User: The target is an rRNA small subunit methyltransferase F RNA-binding PUA-like domain-containing protein from Archaeoglobales.

Target sequence: MKEKIANFLEKQFGISKEEFFSLNLEFEERGKRRVYAFKPCNLDLPTYHYGIYFGTLDDNGFRLSIEGCFLVGKFAKKNVLTVDDEKALAWMSGKDIECNLRGYVIVKWRKFFLGCGKANGKILRNFVPKNRRIAVSESSL

Starting antibody Fv: VH: QVQLVQSGAEVKKPGASVKVSCKAFGYTSAPYLIHWVRQAPGQGLEWVGWIIFEFGVTKYAQKFQGRVTMTRDTSISTAYMELSRLRSDDTAVYYCARGPVLFAIGDNIVWGQGTMVTVSS VL: DIQMTQSPSSVSASVGDRVTIACRASQDISNRLNWYQQRPGKAPQLLIYAATNLASGVPSRFSGSGSGTDFTLTINSLQPEDFATYYCQQNDTNSWTFGGGTKLEIK

The two are predicted to dock like this:
Amino acid sequence: MKEKIANFLEKQFGISKEEFFSLNLEFEERGKRRVYAFKPCNLDLPTYHYGIYFGTLDDNGFRLSIEGCFLVGKFAKKNVLTVDDEKALAWMSGKDIECNLRGYVIVKWRKFFLGCGKANGKILRNFVPKNRRIAVSESSL
Amino acid sequence: QVQLVQSGAEVKKPGASVKVSCKAFGYTSAPYLIHWVRQAPGQGLEWVGWIIFEFGVTKYAQKFQGRVTMTRDTSISTAYMELSRLRSDDTAVYYCARGPVLFAIGDNIVWGQGTMVTVSS
Amino acid sequence: DIQMTQSPSSVSASVGDRVTIACRASQDISNRLNWYQQRPGKAPQLLIYAATNLASGVPSRFSGSGSGTDFTLTINSLQPEDFATYYCQQNDTNSWTFGGGTKLEIK
Repeated sequence: MKEKIANFLEKQFGISKEEFFSLNLEFEERGKRRVYAFKPCNLDLPTYHYGIYFGTLDDNGFRLSIEGCFLVGKFAKKNVLTVDDEKALAWMSGKDIECNLRGYVIVKWRKFFLGCGKANGKILRNFVPKNRRIAVSESSL
Repeated sequence: QVQLVQSGAEVKKPGASVKVSCKAFGYTSAPYLIHWVRQAPGQGLEWVGWIIFEFGVTKYAQKFQGRVTMTRDTSISTAYMELSRLRSDDTAVYYCARGPVLFAIGDNIVWGQGTMVTVSS
Repeated sequence: DIQMTQSPSSVSASVGDRVTIACRASQDISNRLNWYQQRPGKAPQLLIYAATNLASGVPSRFSGSGSGTDFTLTINSLQPEDFATYYCQQNDTNSWTFGGGTKLEIK
């Protein structure tokens, strides 16, 4: 599993296997191709209860979760869309945004990674879960 | 490590306003909210609202709409909560708390020490 | 608004005891529930996030369980420093709602 994810992240984002493996993360698939990341426990205690949802496997790629982008986004060399304040707020509110790239794309705003979407060359489709979206007034821009 | 330090205690008369500050120390790797929560003497915790620190965008609990204003000054890493038209039942300790915007998971919720606001006639 | 019902309102217990505290949400909040400890005169401190994960530096005698609407905080082998007030808090919508609190007192 780890090698398969590493292959997708290298192909999609230019994240080297060395960089990815340097995180020293373990991975577990739960249910419908959802992948959770966790650190191995070195103690004989239940000191970790979950992994963090890292992303979803599909047939042709790996869609990073928001937390997945936080963990690996710093290593990405391609398919990173840097956005201004207006687009960052739109994205965080659950809106699709303009994008000339294709495939999975990491959204970056200032020093922050805001998640991963899927682009068709015109529009980056937003996967921010409904219950994690912020409600913002259009006048606040 | 992240630390939030609040301004000192305030004593106000009914009808006045109070402005509490919350200064953040330490690095953050993600966009964050500053929440404001109050606690009347002997009572539980009550959410007042939040501000997205980087944008200045706010959301207030309906109870406080029209009386609360939250602002920030990014140059000094400080958030503010102003509560106007004070009443005696606004007497409480006011806390700021920092949490993530998109990342509701994790251990990065940090609280300030609290600011006692006393409203008496 | 999501209401959080916490029970009991107080618990009397001895050092070494095991205590459980319940929290119920008025609607499904998945795992988006936090537990806080508040000592007298101090700010709340995060104990448990996402229903079951220990916050950094929290002793392993604390544990959380549940999902959906019903959640439990468990404290195994109570220590003198554990006598405090405990709050649950929903974090599903970023418009936080707290339970009424549970005061844990020495017997």

Advisor: All structures and binding outcomes here are computed predictions, not assay measurements.

User: I number each chain sequentially, with H: for heavy, L: for light and no prefix for the target. What does H:F55->R do in CDR-H2?

Advisor: The starting antibody has no reliable pose, so the phenylalanine's contacts are unknown. The variant is predicted to bind worse and is dropped. It cannot be placed reliably either, leaving the loss unexplained.

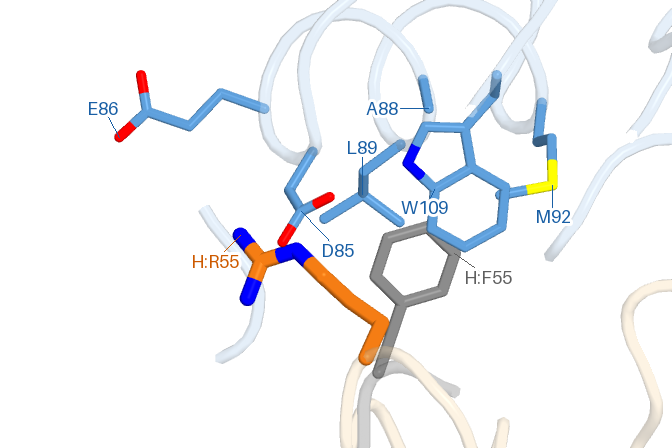
H:F55->R is shown with D85, L89 and W109, the old side chain gray, the new one orange and target residues blue. Here and below, any dashes link polar atoms that lie close in one sampled model; the text counts only contacts that most of the models share.

User: What about H:L102->Q + H:I105->N + L:T52->W?

Advisor: The first two sit in CDR-H3 and the third in CDR-L2, with no known partners. Predicted binding is about the same, and the pose remains uncertain. The start stays the running best.

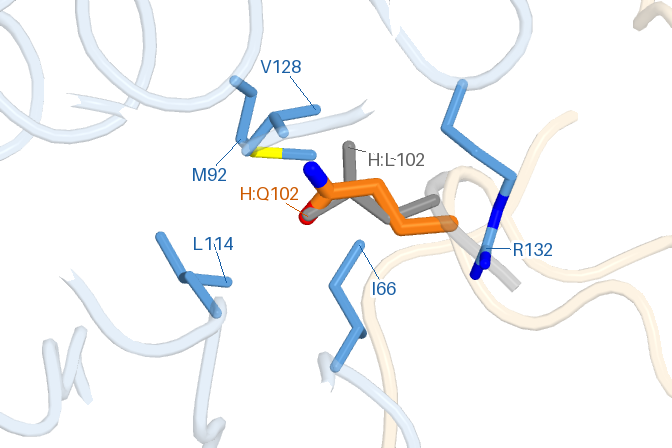
H:L102->Q is shown with I66, M92, L114 and V128.

User: And H:F55->L?

Advisor: Again, the phenylalanine has no assignable contacts. This change brings a large predicted gain and becomes the running best. The antibody now has a defined pose, with H:L55 against D85, L89 and W109. Leucine probably fits this largely hydrophobic patch better than a bulky ring or a charged arginine.

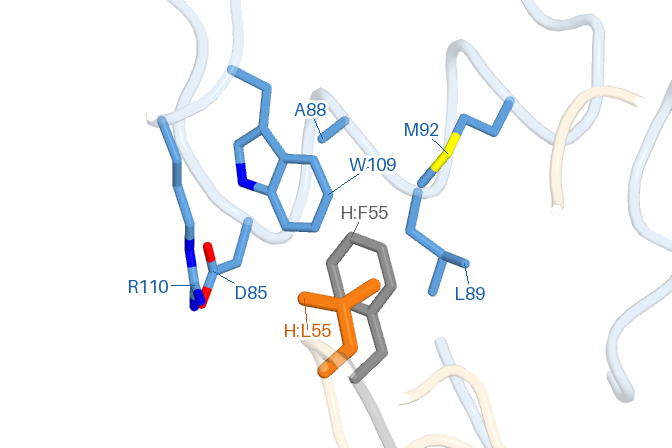
H:F55->L is shown with D85, L89 and W109.

User: Building on that, what does H:I52->L + H:A104->Y + L:T93->V do?

Advisor: H:I52 grazes L89 and I134, H:A104 grazes E67 and R132, and L:T93 in CDR-L3 has no consistent partner. The combination is predicted to stabilize the complex, and all three changes carry forward.

L:V93 rests against R132 and I134, while neighboring L:N94 gains a hydrogen bond to the R133 backbone. Both heavy-chain positions still make only glancing contact, with H:L52 also reaching M92. Replacing threonine's hydroxyl with a methyl may suit I134, though no change is isolated here.

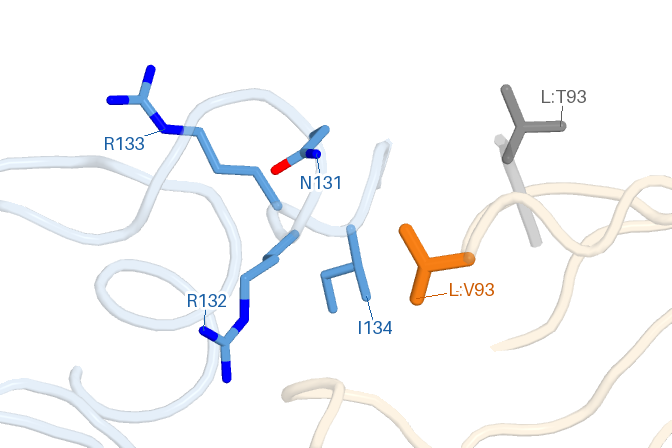
L:T93->V is shown with R132 and I134, the old binder overlaid on the new pose.

User: How does H:I109->L fare?

Advisor: This CDR-H3 isoleucine makes no lasting target contact. The prediction is essentially unchanged, so the running best stands. Leucine also stays clear of the target, which probably explains the tie.

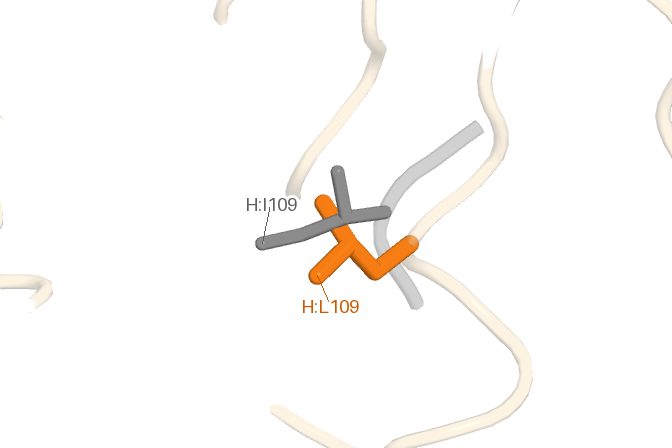
H:I109->L is shown with no target residue near enough to draw.

User: What happens with H:P31->L + H:E54->Y + H:L102->Y?

Advisor: H:P31 in CDR-H1 lies against M92, W109, F112 and L114. H:E54 touches W109 and F112 and holds R110 through a salt bridge and a backbone hydrogen bond. H:L102 nestles among I66, M92, L114 and V128.

The result is a predicted loss, and nothing is kept. H:L31 retains only W109 and F112, H:Y54 only F112, and H:Y102 meets I66, L114 and R132. Poorer hydrophobic fit and the lost R110 bonds could both contribute.

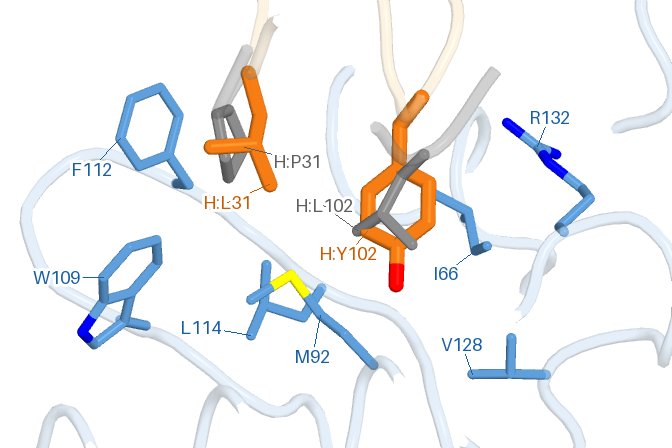
H:L102->Y and H:P31->L are shown with I66, M92, W109, F112 and L114.

User: What if H:Y104->A restores the alanine?

Advisor: The tyrosine only brushes E67 and R132. Predicted binding holds level, so the running best keeps it. Alanine just skims R132. The ring seems dispensable, suggesting that the earlier gain comes from H:L52, L:V93 or both.

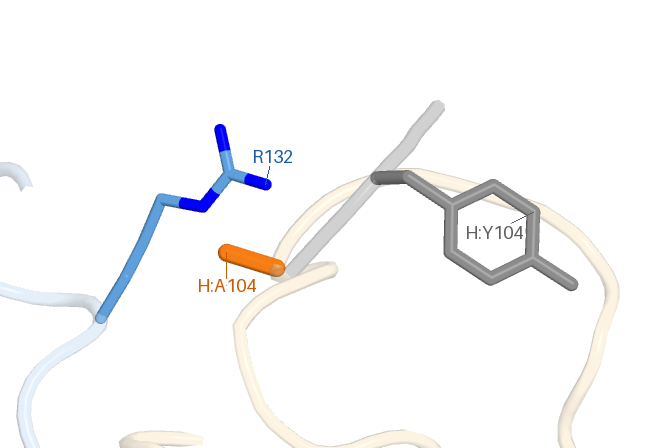
H:Y104->A is shown with R132, the old binder overlaid on the new pose.

User: And L:V93->W?

Advisor: Valine contacts R132 and I134. Tryptophan is predicted to destabilize the complex, so valine stays. The ring reaches R133, I134 and A135, and H:L33 and H:W50 pick up I134. However, L:N94 loses its I134 contact and its hydrogen bond to the A135 backbone, and H:E54 loses its backbone bond to R110. The extra bulk appears to disturb other interactions.

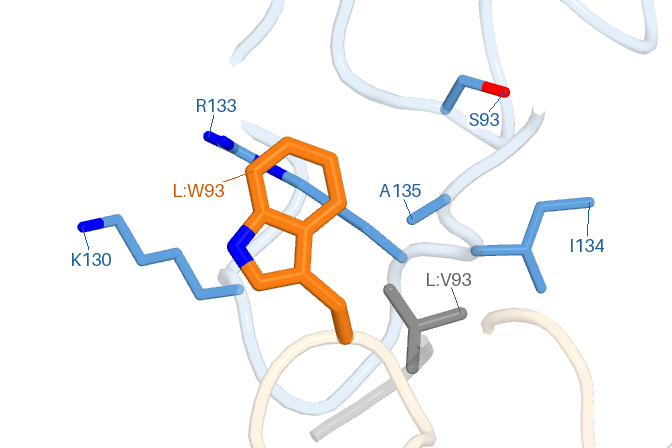
L:V93->W is shown with R133, I134 and A135, the old binder overlaid on the new pose.

User: What does H:Y32->Q + H:Y104->A + L:N94->W give?

Advisor: H:Y32 has no regular partner, and H:Y104 brushes E67 and R132. L:N94 touches I134 and A135 and hydrogen-bonds to the backbones of R133 and A135. This variant is predicted to bind better and becomes the running best.

L:W94 lies against R132 and I134 and bonds to the R132 backbone. H:A104 makes a backbone hydrogen bond to E67, while H:Q32 stays unengaged. L:V93 moves from R132 to N131, adding a bond between their backbones, and H:E54 loses its salt bridge. Tryptophan's broad face may suit this target loop, but its share of the gain is not isolated.

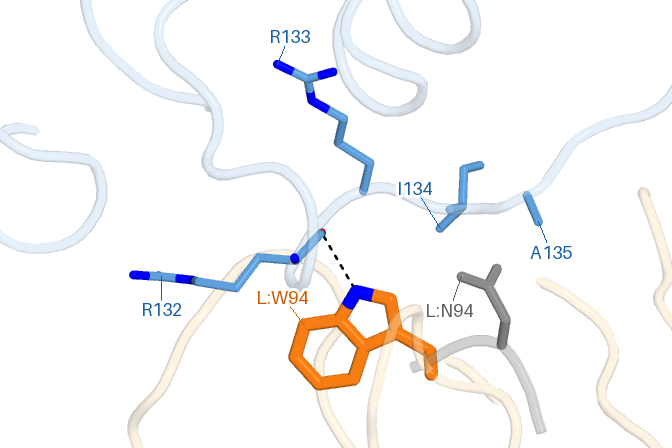
L:N94->W is shown with R132, R133, I134 and A135.

User: From there, what about H:A104->E?

Advisor: Alanine offers its backbone hydrogen bond to E67. There is no appreciable predicted change, and alanine stays. Glutamate preserves that bond and touches R132, and L:D92 gains hydrogen bonds to N131. Meanwhile H:V57 leaves S140, L:R32 leaves N131, and L:V93 loses its backbone bond. These shifts may cancel out.

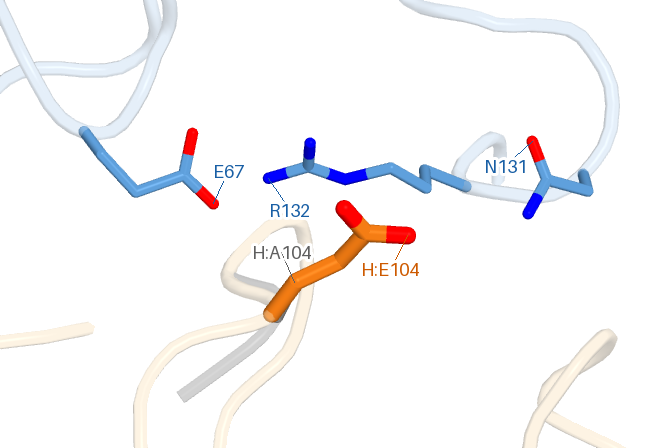
H:A104->E is shown with E67, N131 and R132.

User: And H:L102->G?

Advisor: Leucine sits among I66, M92, L114 and V128, with a backbone hydrogen bond to R132. Removing its side chain causes a large predicted loss, so the running best holds.

Glycine keeps the bond but none of the packing. H:V57 loses S140, and L:V93 and L:W94 lose their hydrogen bonds, despite some new contacts elsewhere. The likeliest cause is leaving a hydrophobic pocket empty, perhaps with added loop flexibility.

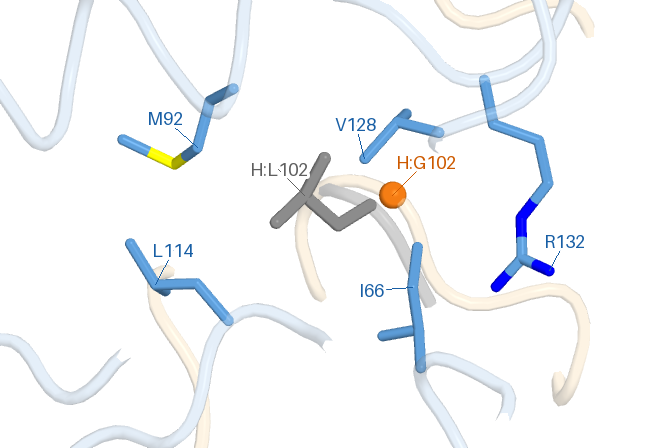
H:L102->G is shown with I66, M92, L114 and V128.

User: How about H:S29->F + H:L55->F + L:D92->S?

Advisor: H:S29 touches F70, H:L55 meets D85, L89 and W109, and L:D92 touches N131. The variant is predicted to bind far worse and is set aside.

H:F29 adds D44, and H:F55 adds A88 and M92, but L:S92 and L:V93 lose N131, and H:I105 loses E67. Phenylalanine at H:55 is a plausible culprit, given its earlier direct comparison with leucine. Touching more residues need not mean fitting better.

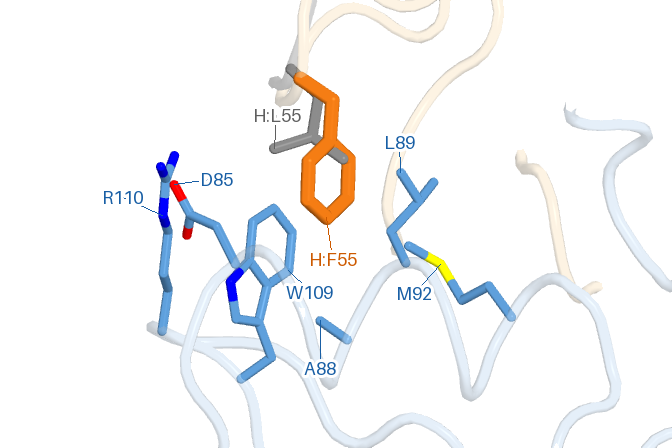
H:L55->F is shown with D85, A88, L89, M92 and W109.

User: What follows from H:P31->K + L:L54->D + L:D92->G?

Advisor: H:P31 rests on W109, F112 and L114, L:L54 has no stable partner, and L:D92 touches N131. The predicted loss is large, and none of the changes carries forward. With no reliable pose, new contacts are unknown. A charged lysine may be poorly tolerated on that hydrophobic surface, although the other changes could contribute.

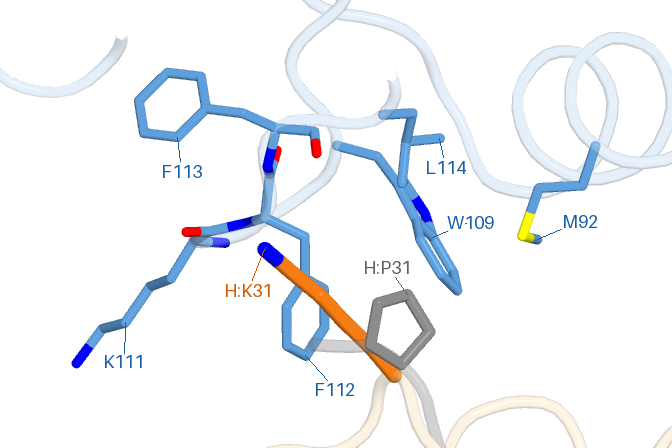
H:P31->K is shown with W109, F112 and L114, the variant overlaid on the earlier pose.

User: And H:P31->F + H:L102->N + H:F103->W?

Advisor: H:P31 covers that same surface, H:L102 fills its pocket, and H:F103 leans on F70. Together the changes are predicted to destabilize the complex greatly, and they are dropped. The antibody can no longer be placed with confidence. Polar asparagine probably suits the pocket poorly, and the larger rings may crowd the interface.

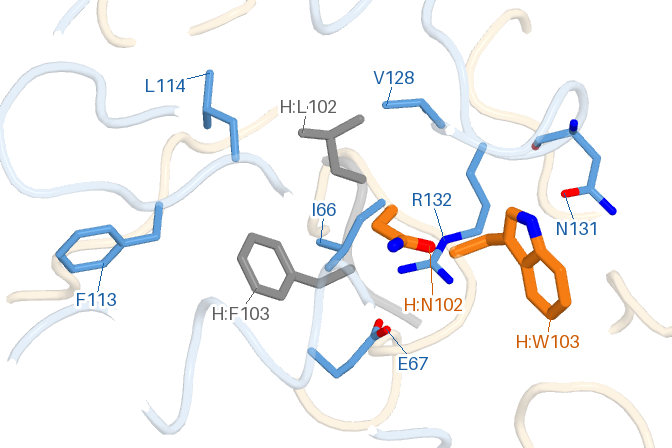
H:L102->N and H:F103->W are shown with I66, E67, L114 and V128, the variant overlaid on the earlier pose.

User: What about H:S29->W + H:L102->D + L:A55->V?

Advisor: H:S29 touches F70, H:L102 occupies the pocket, and L:A55 makes no consistent contact. Binding is predicted to be much worse, leaving the running best in place.

The pose shifts. H:W29 meets E67 and F70, L:V55 stays unengaged, and H:D102 trades hydrophobic packing for a salt bridge with R132, close to the negatively charged E67. H:F103 loses F70, while H:A104 and H:I105 lose E67. Lost packing and charge repulsion may outweigh the new bridge.

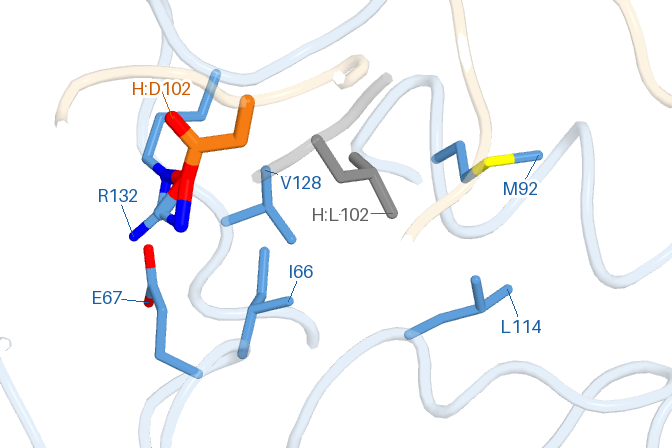
H:L102->D is shown with I66, E67, L114 and R132.

User: And H:T28->V + H:L55->Q + H:T58->N?

Advisor: H:T28 grazes F112, H:T58 grazes S140, and H:L55 lies against D85, L89 and W109. A large predicted loss rules this variant out, and no dependable pose remains. Since the threonines are peripheral, polar glutamine replacing leucine is the likeliest cause, though it is not tested alone.

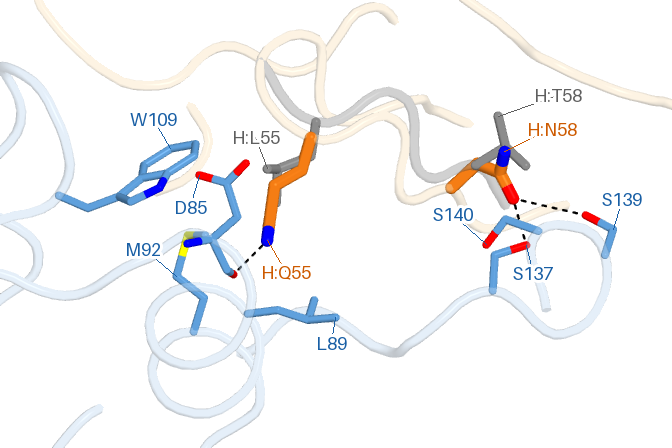
H:L55->Q and H:T58->N are shown with D85, L89, W109 and S140, the variant overlaid on the earlier pose.

User: Which design ranks highest overall?

Advisor: The one carrying H:Y32->Q + H:I52->L + H:F55->L + L:T93->V + L:N94->W. It is predicted to bind far better than the start, with a confidently modelled interface.

Its sequence: VH: QVQLVQSGAEVKKPGASVKVSCKAFGYTSAPQLIHWVRQAPGQGLEWVGWILFELGVTKYAQKFQGRVTMTRDTSISTAYMELSRLRSDDTAVYYCARGPVLFAIGDNIVWGQGTMVTVSS VL: DIQMTQSPSSVSASVGDRVTIACRASQDISNRLNWYQQRPGKAPQLLIYAATNLASGVPSRFSGSGSGTDFTLTINSLQPEDFATYYCQQNDVWSWTFGGGTKLEIK

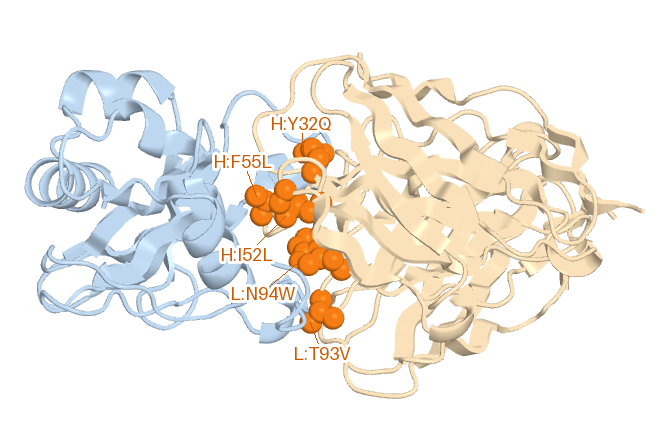
The final complex shows the target in pale blue, the binder in pale orange and side chains that differ from the start as orange spheres.

User: What does this target want from a binder?

Advisor: The predictions most clearly favor two leucines, each supported by a single-change variant: H:L55 against D85, L89 and W109, and H:L102 among I66, M92, L114 and V128.

With less direct evidence, they favor compact, nonpolar H:P31 on W109, F112 and L114, and L:V93 beside aromatic L:W94, packing and hydrogen-bonding along the loop from N131 to I134. H:E54 by R110 and H:F103 on F70 add modelled support, while H:104 tolerates alanine, tyrosine or glutamate.

They disfavor phenylalanine or arginine at H:55, glycine at H:102 and tryptophan at L:93. Combined changes also argue against replacing H:P31, putting glutamine at H:55, or placing asparagine, aspartate or tyrosine at H:102.